Researcher: The target is the IrrE N-terminal-like domain-containing protein from Microbacterium.

Target sequence: MKELLALAARLEVSVHVAHLPEPFRGFYDHGRRRVVYDFSLTPIERACVLAHELGHAFYGHQGRDDPDAEAAADAFAAAVLVDPVLFAELESIGLDDEAIADELGVSIKLLRVFADNHLARVRGVTYTRPRLGRGHYQHAVRWAS

Starting binder: MNVSSEEFAGMTFEERVKAIFQVPAEVGQRLMREVGDSMTREERAAVWQAMLRKFMADLAADQ

The predicted pose of the binder on its target:
Amino acid sequence: MKELLALAARLEVSVHVAHLPEPFRGFYDHGRRRVVYDFSLTPIERACVLAHELGHAFYGHQGRDDPDAEAAADAFAAAVLVDPVLFAELESIGLDDEAIADELGVSIKLLRVFADNHLARVRGVTYTRPRLGRGHYQHAVRWAS
Amino acid sequence: MNVSSEEFAGMTFEERVKAIFQVPAEVGQRLMREVGDSMTREERAAVWQAMLRKFMADLAADQ
Repeated sequence: MKELLALAARLEVSVHVAHLPEPFRGFYDHGRRRVVYDFSLTPIERACVLAHELGHAFYGHQGRDDPDAEAAADAFAAAVLVDPVLFAELESIGLDDEAIADELGVSIKLLRVFADNHLARVRGVTYTRPRLGRGHYQHAVRWAS
Repeated sequence: MNVSSEEFAGMTFEERVKAIFQVPAEVGQRLMREVGDSMTREERAAVWQAMLRKFMADLAADQ
């Protein structure tokens, strides 16, 4: 939570808590540059909702229904909340996604967003031409433009 | 680096991704606000991903 409040300050976004009518758990108000989250959220839900709404602030989204903007905000939240080093360590000792999410204190949804984005980034980066004489080790390869 | 909205609108897809990675986040936000509606969904997603990559890299460097 302290790290997310520091991030909000870095983005020049104020953070507020209120009782929100269902089904609303939080929102970002671009006109006032503020995030509001629901008082009844658990600590994990709070972190996930706040990180997601800070994603809207980071991109400058202005409150239109836009699935691409929602996906971008989820990608932002996953990038902020999931430590890739710790994720790799937990995965290497054989934990499943639910156990990893519990250990990291994130929702299973955002953990899966992280995993999908991490794999896509690795595939996009690992297209490099194999080094001359390195044997058979290879990642998937494509040329960069 | 300062990129005007007119310059950004005249760039190719690949030029926009490269340019957005090289500008401060607040400049990228402005460019996407002013030009983003003229871009395809695929292009917007690629530009947003480049903005995020730069932000996370800059955040890690401040640690």

Modeller: All structures and binding effects here are computer predictions, not measurements.

Researcher: What does Ala45 to Lys do, in the binder's fourth helix?

Modeller: It is predicted to be beneficial, and this candidate becomes the parent. Alanine makes no steady contact, whereas lysine lies against target Asp68 in a shifted pose. A long, positive side chain plausibly suits that acidic neighbor.

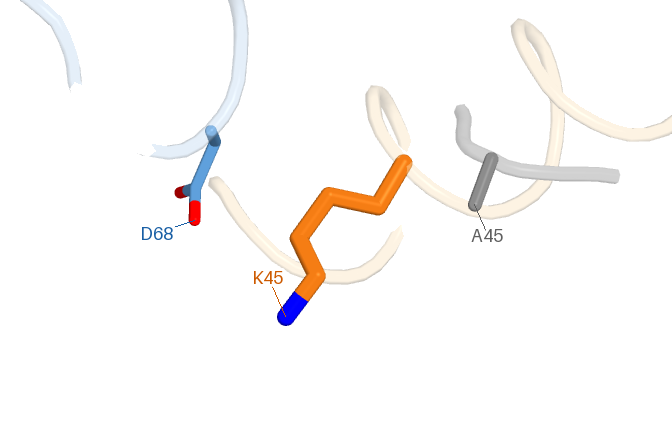
Ala45 to Lys beside target Asp68, with the old side chain gray, the new one orange and target residues blue. In every panel, a dashed line is a polar contact in that particular model; the text goes by what most predictions agree on, which may be fewer bonds.

Researcher: And Arg41 to Glu, one turn earlier?

Modeller: Computed binding goes down sharply. Arginine forms a salt bridge with target Asp68, and the glutamate candidate has no reliable pose. The mutation probably turns attraction into repulsion.

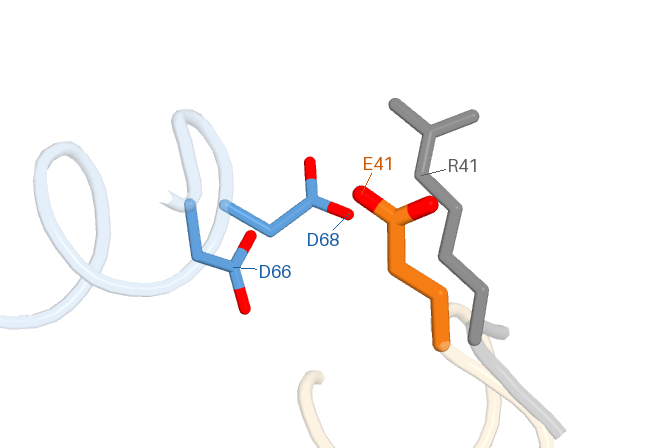
Arg41 to Glu, laid onto the parent's pose, with target Asp66 and Asp68.

Researcher: Further along that helix, what about Met56 to Val?

Modeller: The calculation strongly disfavors it. Methionine rests on target Ala79 and Val80, but with valine the binder cannot be placed confidently. A short, branched side chain may not reach that nonpolar patch.

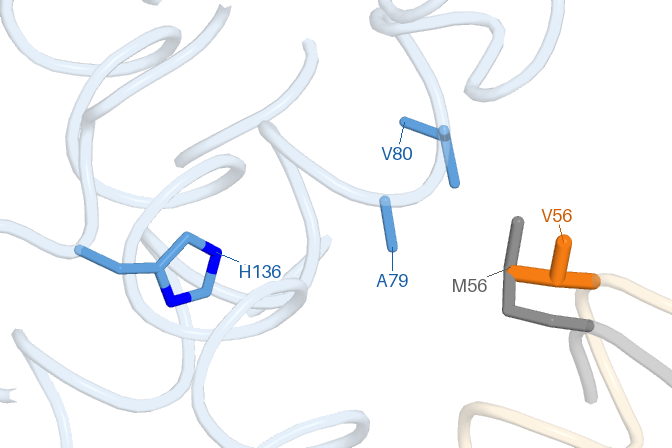
Met56 to Val, with target Ala79, Val80 and His136.

Researcher: How does Gln63 to Phe fare, at the binder's tip?

Modeller: It is predicted to be deleterious. Glutamine has no lasting target contact, and phenylalanine leaves the pose uncertain, so the contacts offer no explanation.

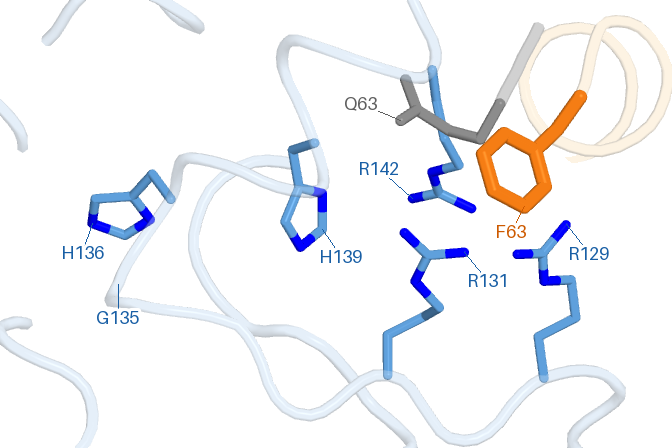
Gln63 to Phe, with target residues including Arg129, Arg131 and His136.

Researcher: What happens with Gln29 to Tyr, in the third helix?

Modeller: It is predicted to diminish binding greatly. Glutamine sits against target Phe58, and no dependable pose emerges with tyrosine. An aromatic ring may fit poorly here despite the aromatic neighbor.

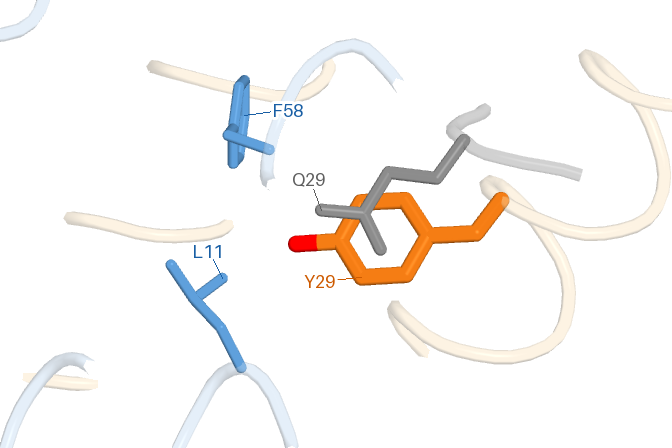
Gln29 to Tyr, with target Leu11 and Phe58.

Researcher: What about Arg41 to Gln?

Modeller: Computed binding goes down. Glutamine still touches target Asp68, but a hydrogen bond replaces the salt bridge. Binder Lys45 loses Asp68, while binder Arg44 pairs with it and Gln29 reaches target Tyr59 and Gly60. Alongside glutamate's larger penalty, this suggests that position 41 prefers positive over neutral, and neutral over negative.

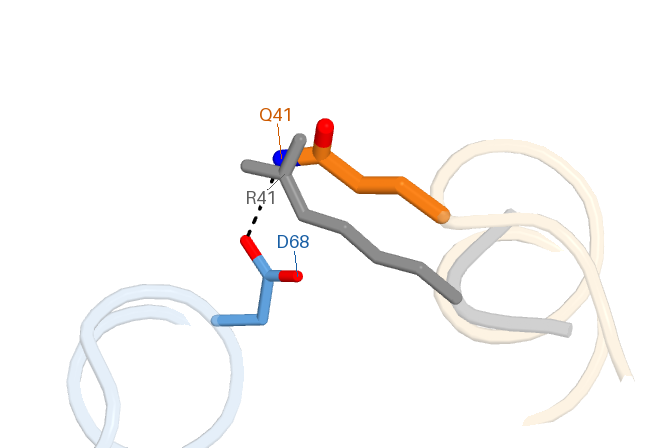
Arg41 to Gln, with target Asp68.

Researcher: And Gln29 to Met?

Modeller: That is predicted to be strongly deleterious. The parent's glutamine touches target Phe58, while this candidate's placement is unreliable. Methionine is similar in size, so losing the polar tip may be what matters.

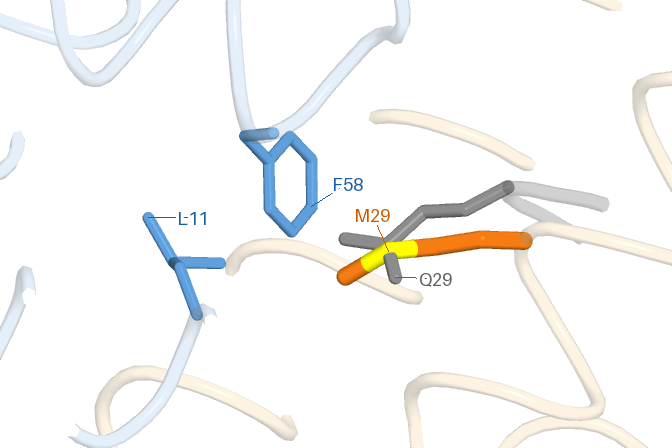
Gln29 to Met, with target Leu11 and Phe58.

Researcher: What does Trp48 to Leu do, midway along the fourth helix?

Modeller: The calculation disfavors it. Tryptophan spans target Tyr59, His61, Asp68, Ala69 and Ala72, whereas leucine keeps only Tyr59, including a backbone hydrogen bond. The pose shifts, and binder Arg41 and Lys45 stop resting against Asp68, although binder Arg44 gains a salt bridge there and Gln29 reaches target Tyr59.

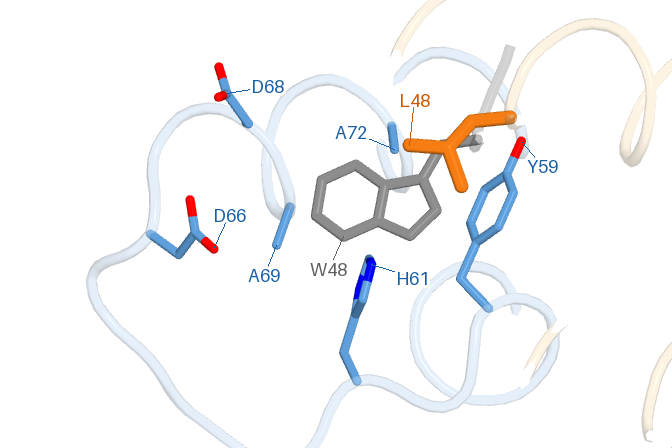
Trp48 to Leu, with target residues including Tyr59, His61 and Asp68.

Researcher: How about Met56 to His?

Modeller: Computed binding falls steeply. Methionine's contacts with target Ala79 and Val80 give way to an uncertain pose. A rigid, polar ring is probably a poor substitute for a flexible, nonpolar chain.

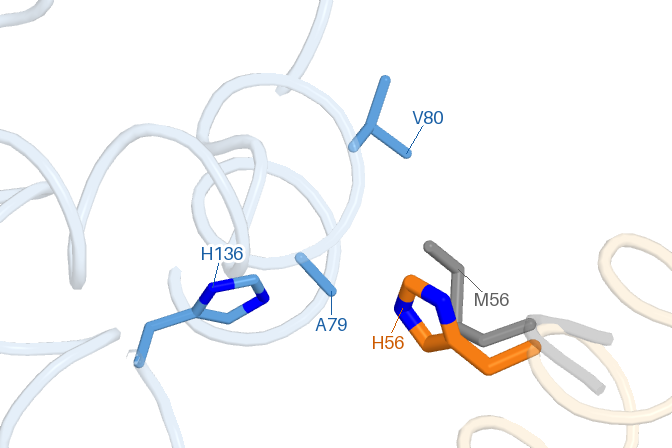
Met56 to His, with target Ala79, Val80 and His136.

Researcher: And Met56 to Lys?

Modeller: It too is strongly disfavored by the calculation, with no trustworthy pose. Lysine has the length, but would bring a charge to target Ala79 and Val80. Taken with valine and histidine, this suggests a need for both reach and nonpolar character.

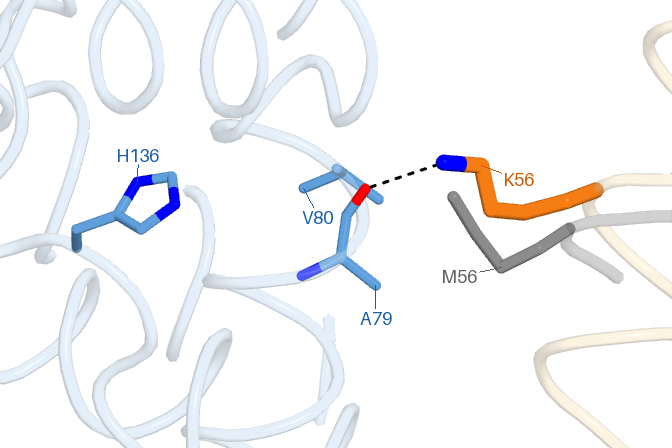
Met56 to Lys, with target Ala79, Val80 and His136.

Researcher: What comes of Gln29 to Ile?

Modeller: It is predicted to diminish binding, though less than tyrosine or methionine. The pose is too uncertain to tell what replaces glutamine's contact with target Phe58. Like methionine, isoleucine lacks a polar end, which may contribute.

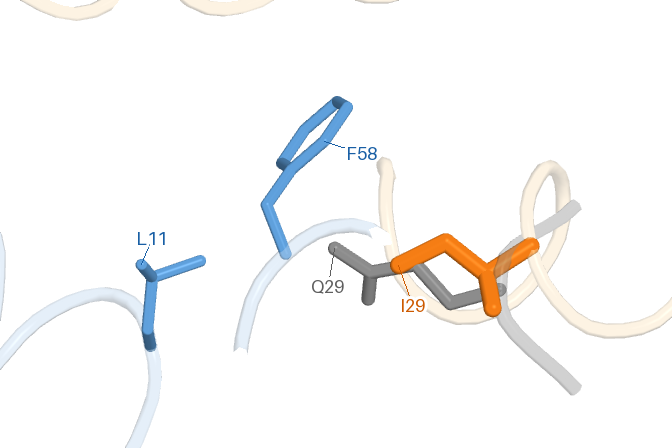
Gln29 to Ile, with target Leu11 and Phe58.

Researcher: And Trp48 to Val?

Modeller: The mutation is predicted to be roughly neutral. Of tryptophan's partners, valine keeps only target Tyr59, with the backbone hydrogen bond. As the pose shifts, binder Gln29 loses target Phe58 and binder Lys45 loses target Asp68. The contacts don't explain why valine is tolerated when leucine is not. The parent keeps tryptophan.

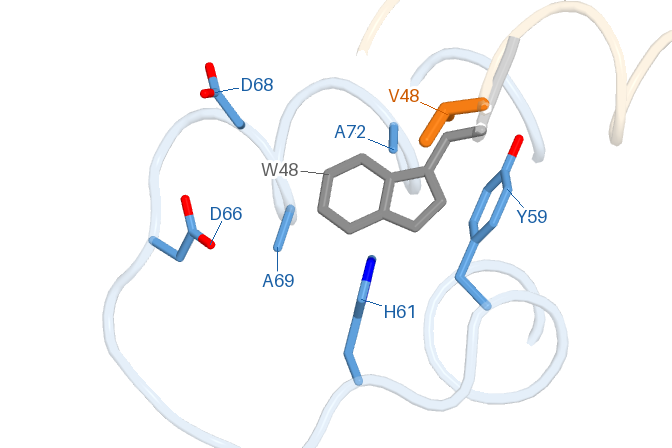
Trp48 to Val, with target residues including Tyr59, His61 and Asp68.

Researcher: In the second helix, what does Phe21 to Gly do?

Modeller: Computed binding goes up, and Gly21 joins Lys45 in the parent. Neither phenylalanine nor glycine steadily touches the target, so the effect may be indirect, perhaps through how the binder's helices settle together.

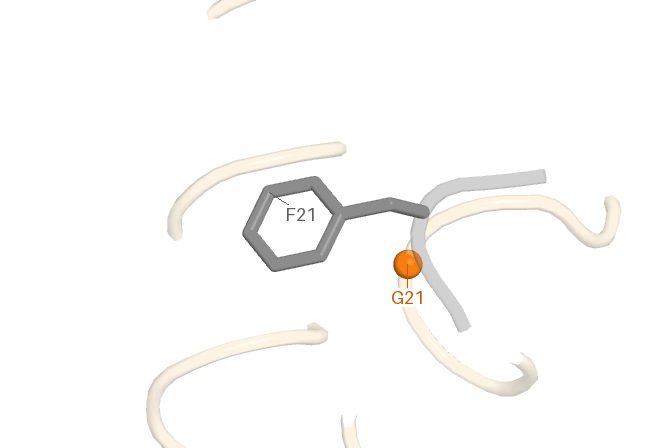
Phe21 to Gly, with no target residue close enough to draw.

Researcher: What about Phe55 to Tyr, in the fourth helix?

Modeller: It is predicted to be deleterious. Phenylalanine nestles among target Leu7, Arg10, Leu11, Phe58 and Phe76. Tyrosine loses Arg10 and Leu11, and binder Leu59 and Asp62 also let go of Arg10. The added hydroxyl probably suits this largely nonpolar pocket poorly.

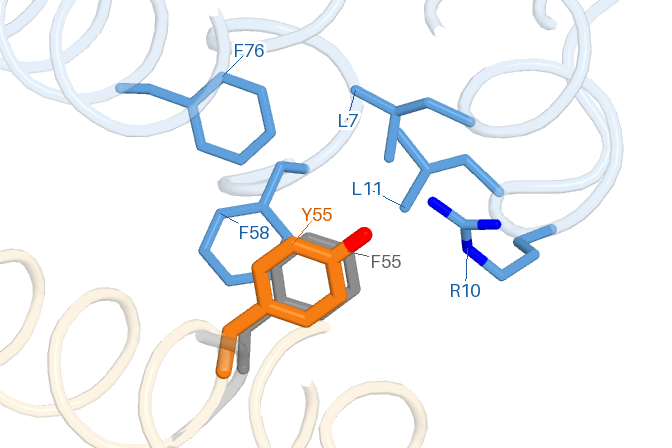
Phe55 to Tyr, with target Leu7, Arg10, Leu11, Phe58 and Phe76.

Researcher: And Leu59 to Gln, a turn further on?

Modeller: Computed binding drops. Leucine lies against target Arg10, whereas glutamine hydrogen-bonds to it, and binder Met56 loses target Val80. The new bond apparently does not repay the lost packing.

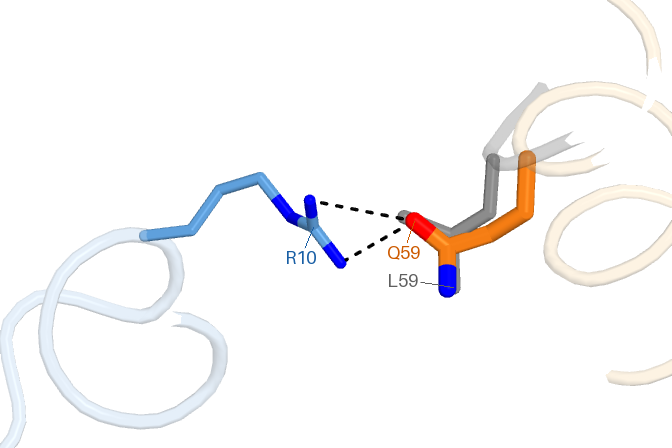
Leu59 to Gln, with target Arg10.

Researcher: How does Gln29 to Arg fare?

Modeller: It is predicted to boost binding, and is carried forward. In the current parent, glutamine touches target Phe58 and hydrogen-bonds to its backbone. Arginine does both and extends over target Tyr59 and Gly60, despite the like charge of target Arg33 nearby. A flexible chain ending in a hydrogen-bond donor seems to suit this spot, a combination that tyrosine, methionine and isoleucine lack.

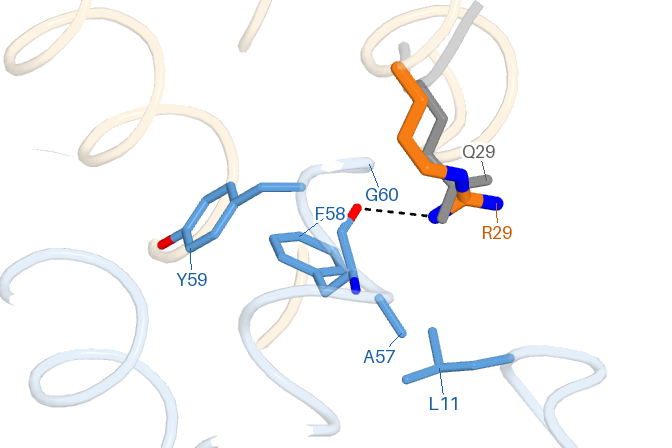
Gln29 to Arg, with target residues including Phe58, Tyr59 and Gly60.

Researcher: What about Val35 to Phe, also in the third helix?

Modeller: Computed binding is essentially unchanged, so valine stays. Neither residue has a steady target partner. The backbone hydrogen bond between binder Trp48 and target Tyr59 disappears without evident cost.

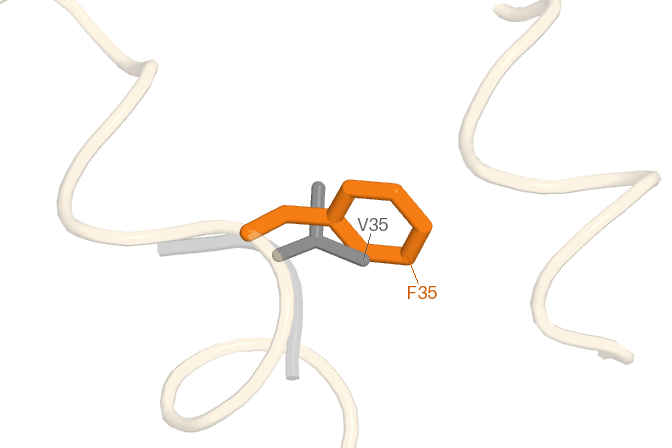
Val35 to Phe, with no target residue close enough to draw.

Researcher: And Ile20 to Ala, in the second helix?

Modeller: The calculation favors it, making this candidate the parent. Neither side chain holds a target contact, and binder Trp48 loses its backbone hydrogen bond to target Tyr59. The contacts leave the gain unexplained.

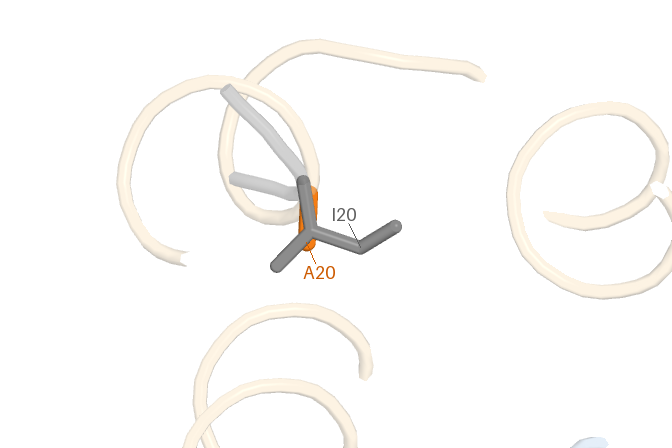
Ile20 to Ala, with no target residue close enough to draw.

Researcher: Which candidate ranks best overall?

Modeller: The one combining Ile20 to Ala, Phe21 to Gly, Gln29 to Arg and Ala45 to Lys. Its predicted binding is far better than the starting binder's, and its interface is modelled with confidence.

Final binder: MNVSSEEFAGMTFEERVKAAGQVPAEVGRRLMREVGDSMTREERKAVWQAMLRKFMADLAADQ

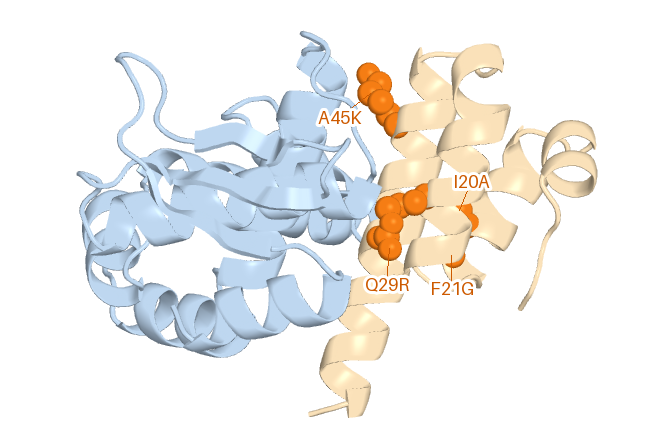
The final complex, with the target pale blue, the binder pale orange and side chains that differ from the start as orange spheres.

Researcher: So what does this target want from a binder?

Modeller: The predictions favor a nonpolar helix face with charged residues at either end. Binder Phe55 fills the pocket around target Leu7, Leu11 and Phe76, and the long, nonpolar Met56 covers target Ala79 and Val80. Binder Met51 and Leu52 add packing, though no candidate tests them. Binder Trp48 spreads from target Tyr59 to Ala72, yet valine does about as well.

At one end, the predictions favor positive Arg41 and Lys45 beside target Asp68. At the other, binder Leu59 and Asp62 meet target Arg10 through packing and a salt bridge. From the third helix, Arg29 offers a long, flexible donor to the backbone of target Phe58. Away from the interface, the small Ala20 and Gly21 are favored for unclear reasons.

The calculations argue against removing or reversing the charge at binder position 41, adding polarity at 55 or 59, and putting short or polar residues at 56. They also disfavor leucine at 48, phenylalanine at 63, and aromatic or nonpolar replacements at 29.